The target is DNA-binding protein HU from Bacillota.

Target sequence: MNKKELVEIVSVKHDLTKKEADILVDTVFDTMIETMMNGEKVLISGFGTFKVNERKARKGVSPKTKEAILIPESRTITFKPSNKLKDAMN

Starting minibinder sequence: SEELRRAIMRVLKAVIAALFDPEELSEEEFEEAIREARRIARRDPGFREKARVYVKVLSRALEAKRRAEQ

Predicted starting complex, target first:
Amino acid sequence: MNKKELVEIVSVKHDLTKKEADILVDTVFDTMIETMMNGEKVLISGFGTFKVNERKARKGVSPKTKEAILIPESRTITFKPSNKLKDAMN
Amino acid sequence: SEELRRAIMRVLKAVIAALFDPEELSEEEFEEAIREARRIARRDPGFREKARVYVKVLSRALEAKRRAEQ
């Protein structure tokens, strides 16, 4: 399922035009993205939790050059499914 | 402005609640979100189409909440 298909389903289920449904789908994902960019988790009851994990900058060694390098700080996103979603898989 | 950005975020959070967890907000909170969306649309014409859709969704949630409490 892609975004276009999701928009069509939302349009039918909520009695919305495709343009209106597209705005709402974009709103959901853009809000989630902005929240996570600010370092905040996104909890969606019945679905799961998106959590931002930070790894601080550290010193390392280049595997190619064997010289000291700075490994920059990074952030990752992890998803933990809700119990409801996990139960639905089984 | 930062004030406008915060106002927009409050509206977006209410729209998401209306879609997924309407019990999270009171009738008054939904009413305020509707007023805020309209206020932003008056200041920012680029928000007008989004505001119409947001108000539609928020109004549906508010009406459903009022009927459930009768």

However plausible, all structures and binding effects here are computed predictions, not measurements.

## Candidate 1

The template, the best design so far, is initially the starting binder. Its K56 lies against target L16 and forms a salt bridge with target E20, while its R60 hydrogen-bonds to the target backbone at H14 and D15. Would K56->Y and R60->T, both in helix 3, hurt predicted binding?

Result: Yes, they are predicted to hurt badly. No reliable pose emerges, perhaps because two polar anchors disappear together.

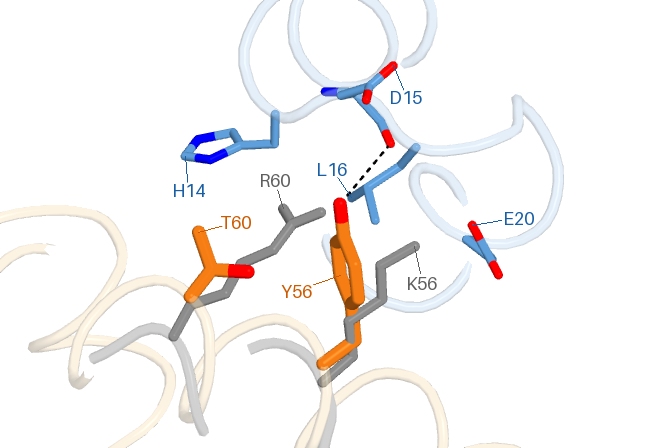
K56->Y and R60->T near target H14, D15, L16 and E20, with old side chains gray, new ones orange and target residues blue. These views use one predicted model apiece and draw its polar contacts as dashes; the text goes by what most predictions agree on, which may be fewer bonds.

## Candidate 2

K56->E reverses the charge of the binder lysine touching target L16 and E20. Does predicted binding go up, go down or stay flat?

Result: Down. The new glutamate sits near target E20, so repulsion probably replaces the salt bridge.

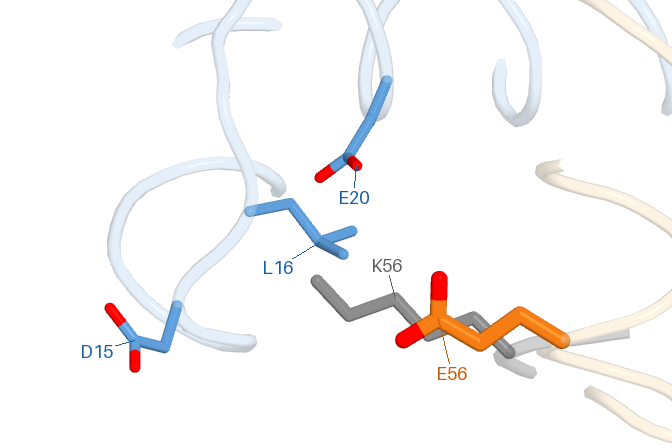
K56->E beside target D15, L16 and E20.

## Candidate 3

Binder I16, in helix 1, touches target T31, and binder Y54, in helix 3, contacts target L24 and T27. Is the target expected to be bound less tightly after I16->N and Y54->L, plus K56->D and R60->K at the polar anchors?

Result: Yes, much less tightly, with no trustworthy pose predicted. An acid near target E20 and lost hydrophobic contact are plausible causes, but neither is isolated.

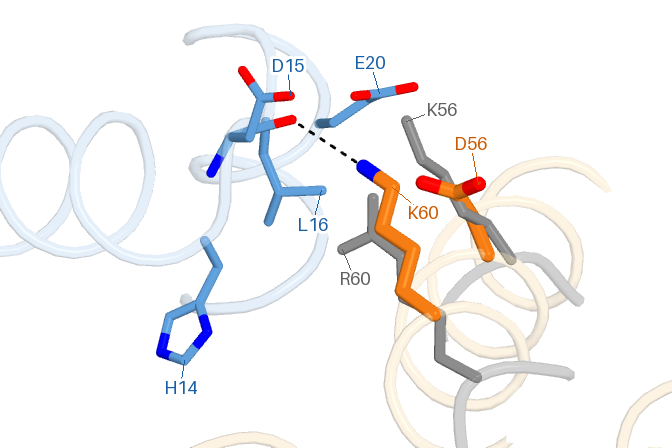
R60->K and K56->D near target H14, D15, L16 and E20.

## Candidate 4

Binder L12, in helix 1, rests against target T27. Would L12->M hurt modelled binding?

Result: No, it is predicted to help, and M12 enters the template. It touches the same threonine, so the contacts do not explain the gain, though flexible methionine may fit better.

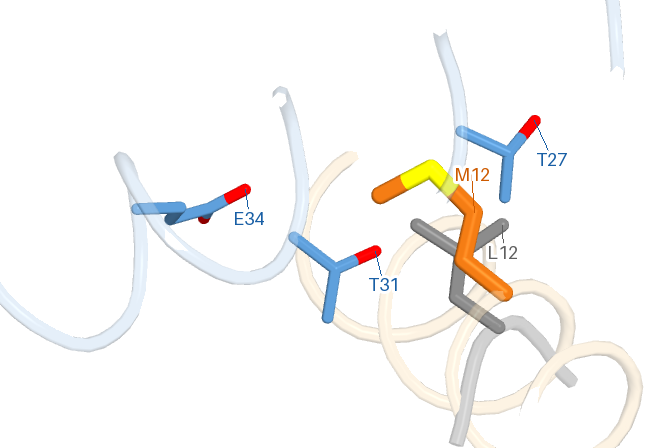
L12->M beside target T27, T31 and E34.

## Candidate 5

In this template, binder I16 touches target V28 and T31. Up, down or flat: how does I16->V affect predicted binding?

Result: Flat, so the template stays. Valine reaches only target T31, while binder M12 adds contacts with target D30 and T31, possibly compensating.

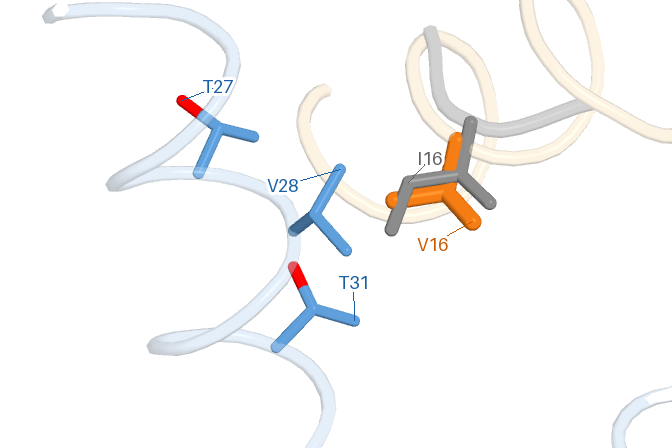
I16->V beside target T27, V28 and T31.

## Candidate 6

Binder M12 touches target T27. In helix 3, binder E49 contacts target K19 and I23, R52 pairs with target E20, and R60 bonds to target H14. Is the target expected to be held less tightly after M12->A, E49->D, R52->H and R60->K?

Result: No, about equally tightly in the prediction, and none is kept. Binder D49 preserves a salt bridge to target K19, but A12 and H52 only graze the target, K60 has no stable partner, and Y54 leaves target L24. The contacts do not explain why this costs so little.

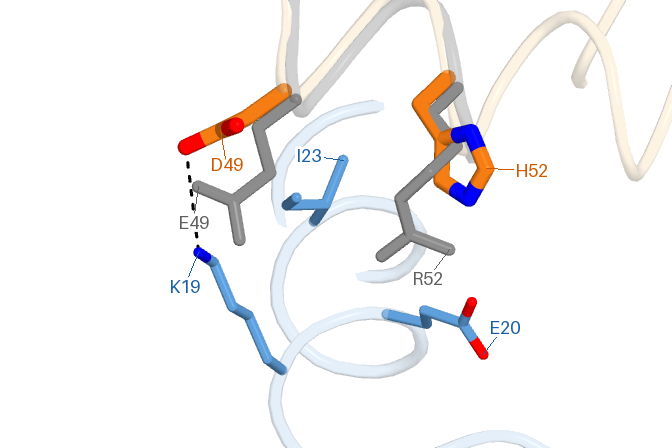
E49->D and R52->H near target K19, E20 and I23.

## Candidate 7

Binder V53, in helix 3, nestles among target E20, I23 and L24, and binder R60 bonds to target H14. Would V53->K and R60->Q harm predicted binding?

Result: Yes, they are predicted to harm it greatly, leaving no dependable pose. Burying lysine against nonpolar side chains is probably costly, though losing the arginine may contribute.

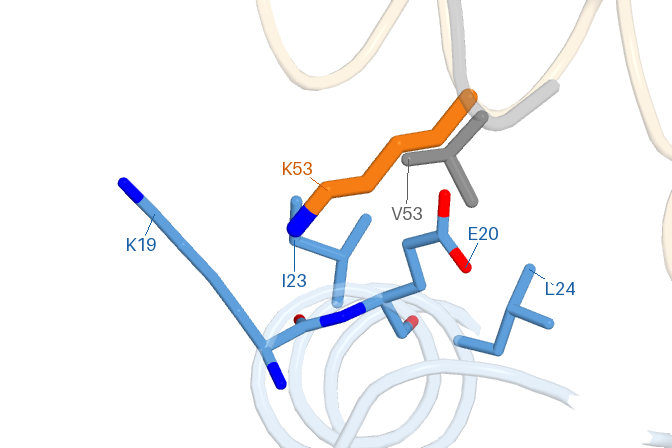
V53->K, laid onto the template's pose, among target K19, E20, I23 and L24.

## Candidate 8

Binder R5, in helix 1, forms a salt bridge with target E34. Binder Y54 touches target L24 and hydrogen-bonds to target T27. Is computed binding up, down or flat with R5->Y and Y54->H?

Result: Flat, and the template is unchanged. Y5 hydrogen-bonds to target E34, and H54 keeps the bond to target T27 but loses target L24. Binder V15 and K50 gain contacts while M9 leaves target T31, so the changes may cancel.

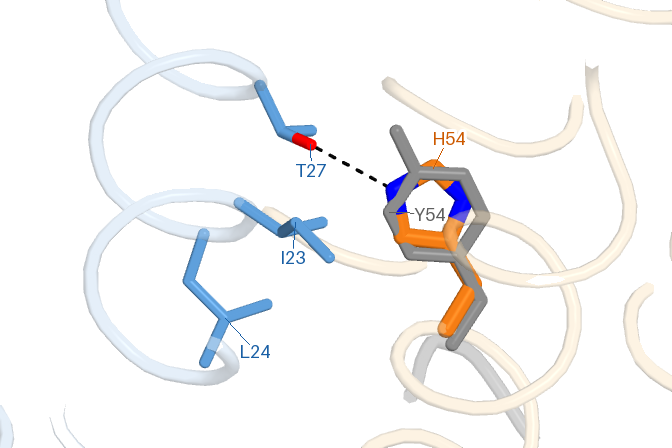
Y54->H beside target I23, L24 and T27.

## Candidate 9

Binder R60 hydrogen-bonds to the backbone of target H14. Will the modelled hold on the target loosen after R60->K alone?

Result: Yes, it is predicted to loosen. Lysine finds no lasting contact, and binder K56 slips off target L16. Arginine's longer reach and forked hydrogen-bonding group probably matter beyond its charge, although candidate 6 tolerates this substitution in company.

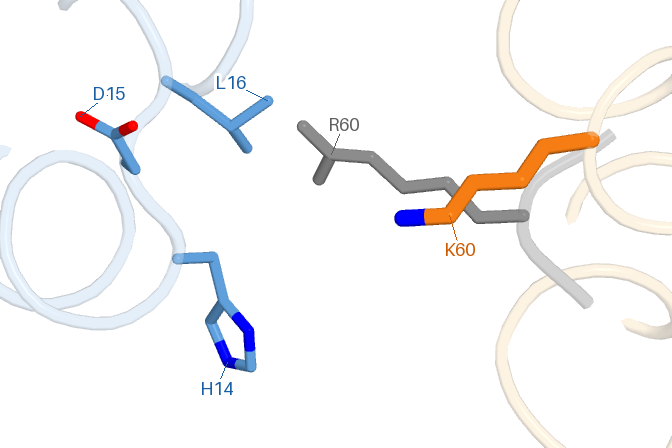
R60->K near target H14, D15 and L16.

## Candidate 10

Binder R5 pairs with target E34. Would R5->Y by itself hurt predicted binding?

Result: No, no real effect is expected, and the template stands. Tyrosine's hydrogen bond to target E34 may stand in for the salt bridge. Binder M9 again loses target T31.

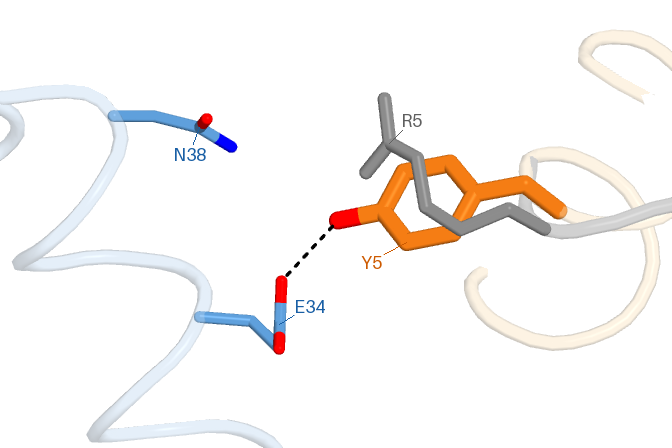
R5->Y beside target E34 and N38.

## Candidate 11

Binder R5 meets target E34, I16 touches target V28 and T31, Y54 contacts target L24 and T27, and K56 spans target L16 and E20. Up, down or flat: where do R5->H, I16->R, Y54->L and K56->N take predicted binding?

Result: Far down. H5 engages target E34 and T35, and N56 hydrogen-bonds to target E20, but R16 has no settled contact and L54 only brushes the target. Binder M9 and F20 also lose their packing. Erosion of the hydrophobic face probably outweighs the contacts gained elsewhere.

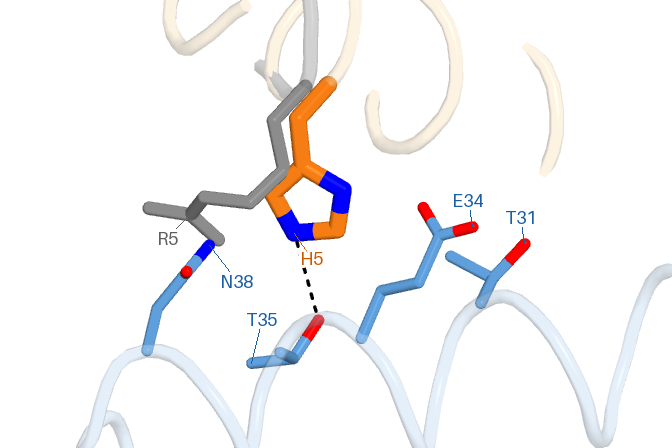
R5->H, with the old binder laid onto the new pose, near target T31, E34, T35 and N38.

## Candidate 12

Binder R39, in helix 2, has no regular target contact, while R5, I16 and Y54 have the partners just described. Is the target expected to be bound less tightly after R5->Y, I16->V, R39->E and Y54->H?

Result: No, it is predicted to be bound more tightly, and all four join the template. Y5 hydrogen-bonds to target E34 and H54 to target T27, V16 touches target V28 and T31, and E39 stays off the interface. Binder M12, V15 and K50 gain target T31, T27 and I23 respectively, while binder M9 and V53 lose some packing.

The other three substitutions are neutral in earlier candidates, but R39->E is never tried alone. The gain could reflect altered overall charge or a combined shift in fit.

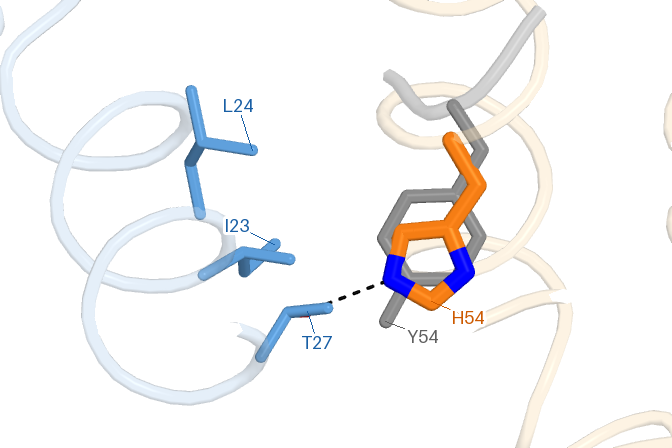
Y54->H with target I23, L24 and T27.

## Candidate 13

Binder M12 and V16 together cover target T27, V28 and T31. In helix 3, binder K50 touches target I23, and K56 target L16 and E20. Would M12->T, V16->H, K50->F and K56->R hurt modelled binding?

Result: Yes, a severe loss is predicted, with no credible pose. More polar side chains may spoil the hydrophobic face of helix 1, but no single substitution can be blamed.

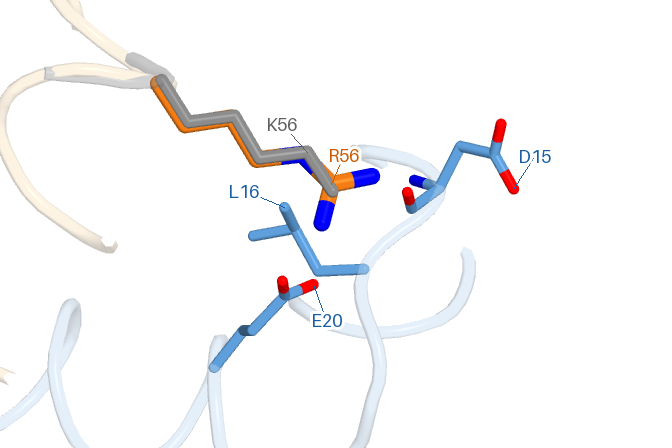
K56->R, laid onto the template's pose, near target D15, L16 and E20.

## Candidate 14

In helix 1, binder M9 touches target E34 and K13 pairs with target E40. Binder V53 contacts target E20 and I23, and R60 bonds to target H14 and D15. Is predicted binding up, down or flat after M9->I, K13->R, V53->I and R60->K?

Result: Down. I9 keeps its partner, R13 adds a hydrogen bond to target T35, and I53 adds target L24. However, K60 lets go of the backbone, and binder M12, V16 and L19 lose packing. Candidate 9 makes R60->K a likely contributor.

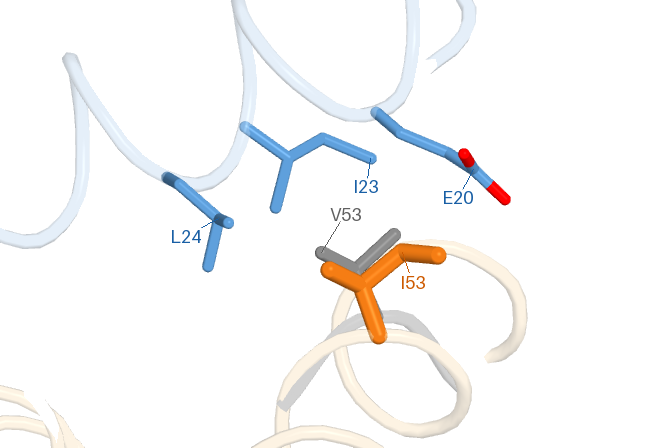
V53->I among target E20, I23 and L24.

## Candidate 15

Binder L19, in helix 1, leans on target L24, and binder R52 forms a salt bridge with target E20. Will the modelled complex be less tight after L19->P and R52->E?

Result: Yes, it is predicted to be far less tight, and its pose is uncertain. Proline may break the helix, and glutamate may repel target E20.

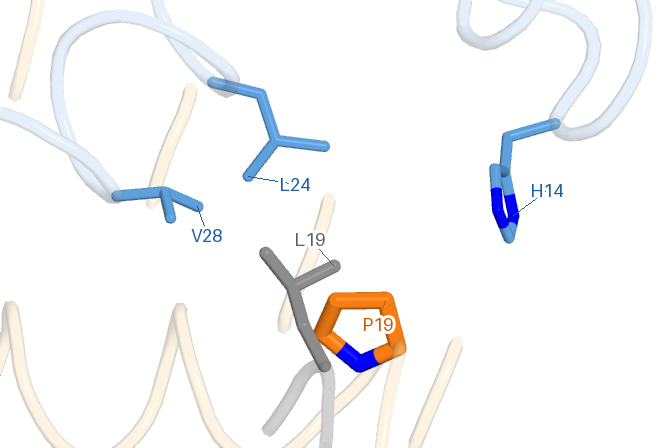
L19->P near target H14, L24 and V28.

## Candidate 16

Neither binder E27, in helix 2, nor binder A61, in helix 3, touches the target consistently. Would E27->L and A61->Y hurt predicted binding?

Result: No, they are expected to help, and both enter the template. Y61 just grazes target H14, and L27 has no stable target contact. The ring may extend the interface's edge, but so faint a contact does not explain the gain or show which substitution causes it.

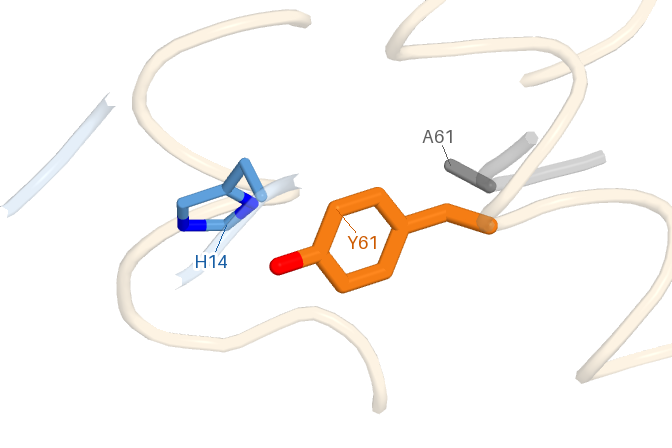
A61->Y beside target H14.

## Candidate 17

Binder K56 lies against target L16 and E20, forming a salt bridge with the latter. Up, down or flat: what does K56->R do to predicted binding?

Result: Sharply down. Arginine keeps the salt bridge but loses the packing. Binder R52 also loses its bridge to target E20, and R60 its bond to target H14, suggesting that the bulkier group displaces its neighbours.

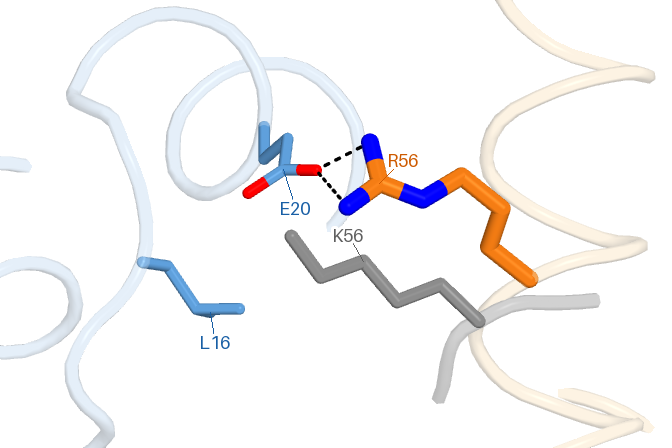
K56->R beside target L16 and E20.

## The final design

The best overall is candidate 16, predicted to bind far better than the start. It carries R5->Y, L12->M, I16->V, E27->L, R39->E, Y54->H and A61->Y.

Final sequence: SEELYRAIMRVMKAVVAALFDPEELSLEEFEEAIREAREIARRDPGFREKARVHVKVLSRYLEAKRRAEQ

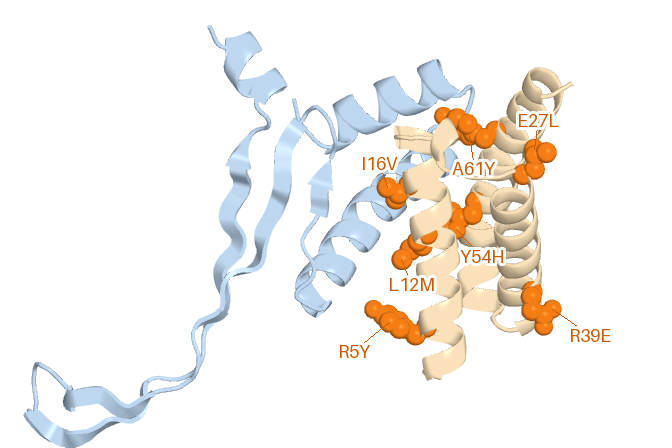
The final complex, with the target pale blue, the binder pale orange and side chains that differ from the start as orange spheres.

## What does this target want from a binder?

The predictions favor a nonpolar face, binder M12, V15, V16, L19, F20, V53 and V57, against target I23, L24, T27, V28 and T31. On the binder, methionine outperforms leucine at 12, and valine or isoleucine suits 16. Histidine or tyrosine at 54 hydrogen-bonds to target T27, and tyrosine or arginine at 5 engages target E34.

They also favor binder R52 and K56 around target E20, and binder R60 on the target backbone at H14 and D15. Charge alone is not enough, since K56->R and R60->K each weaken predicted binding when made singly.

The predictions argue against an acid at binder 56. Less certainly, because the substitutions come in groups, they also disfavor an acid at 52, polar or charged side chains at 16 and 53, leucine at 54 and proline within helix 1.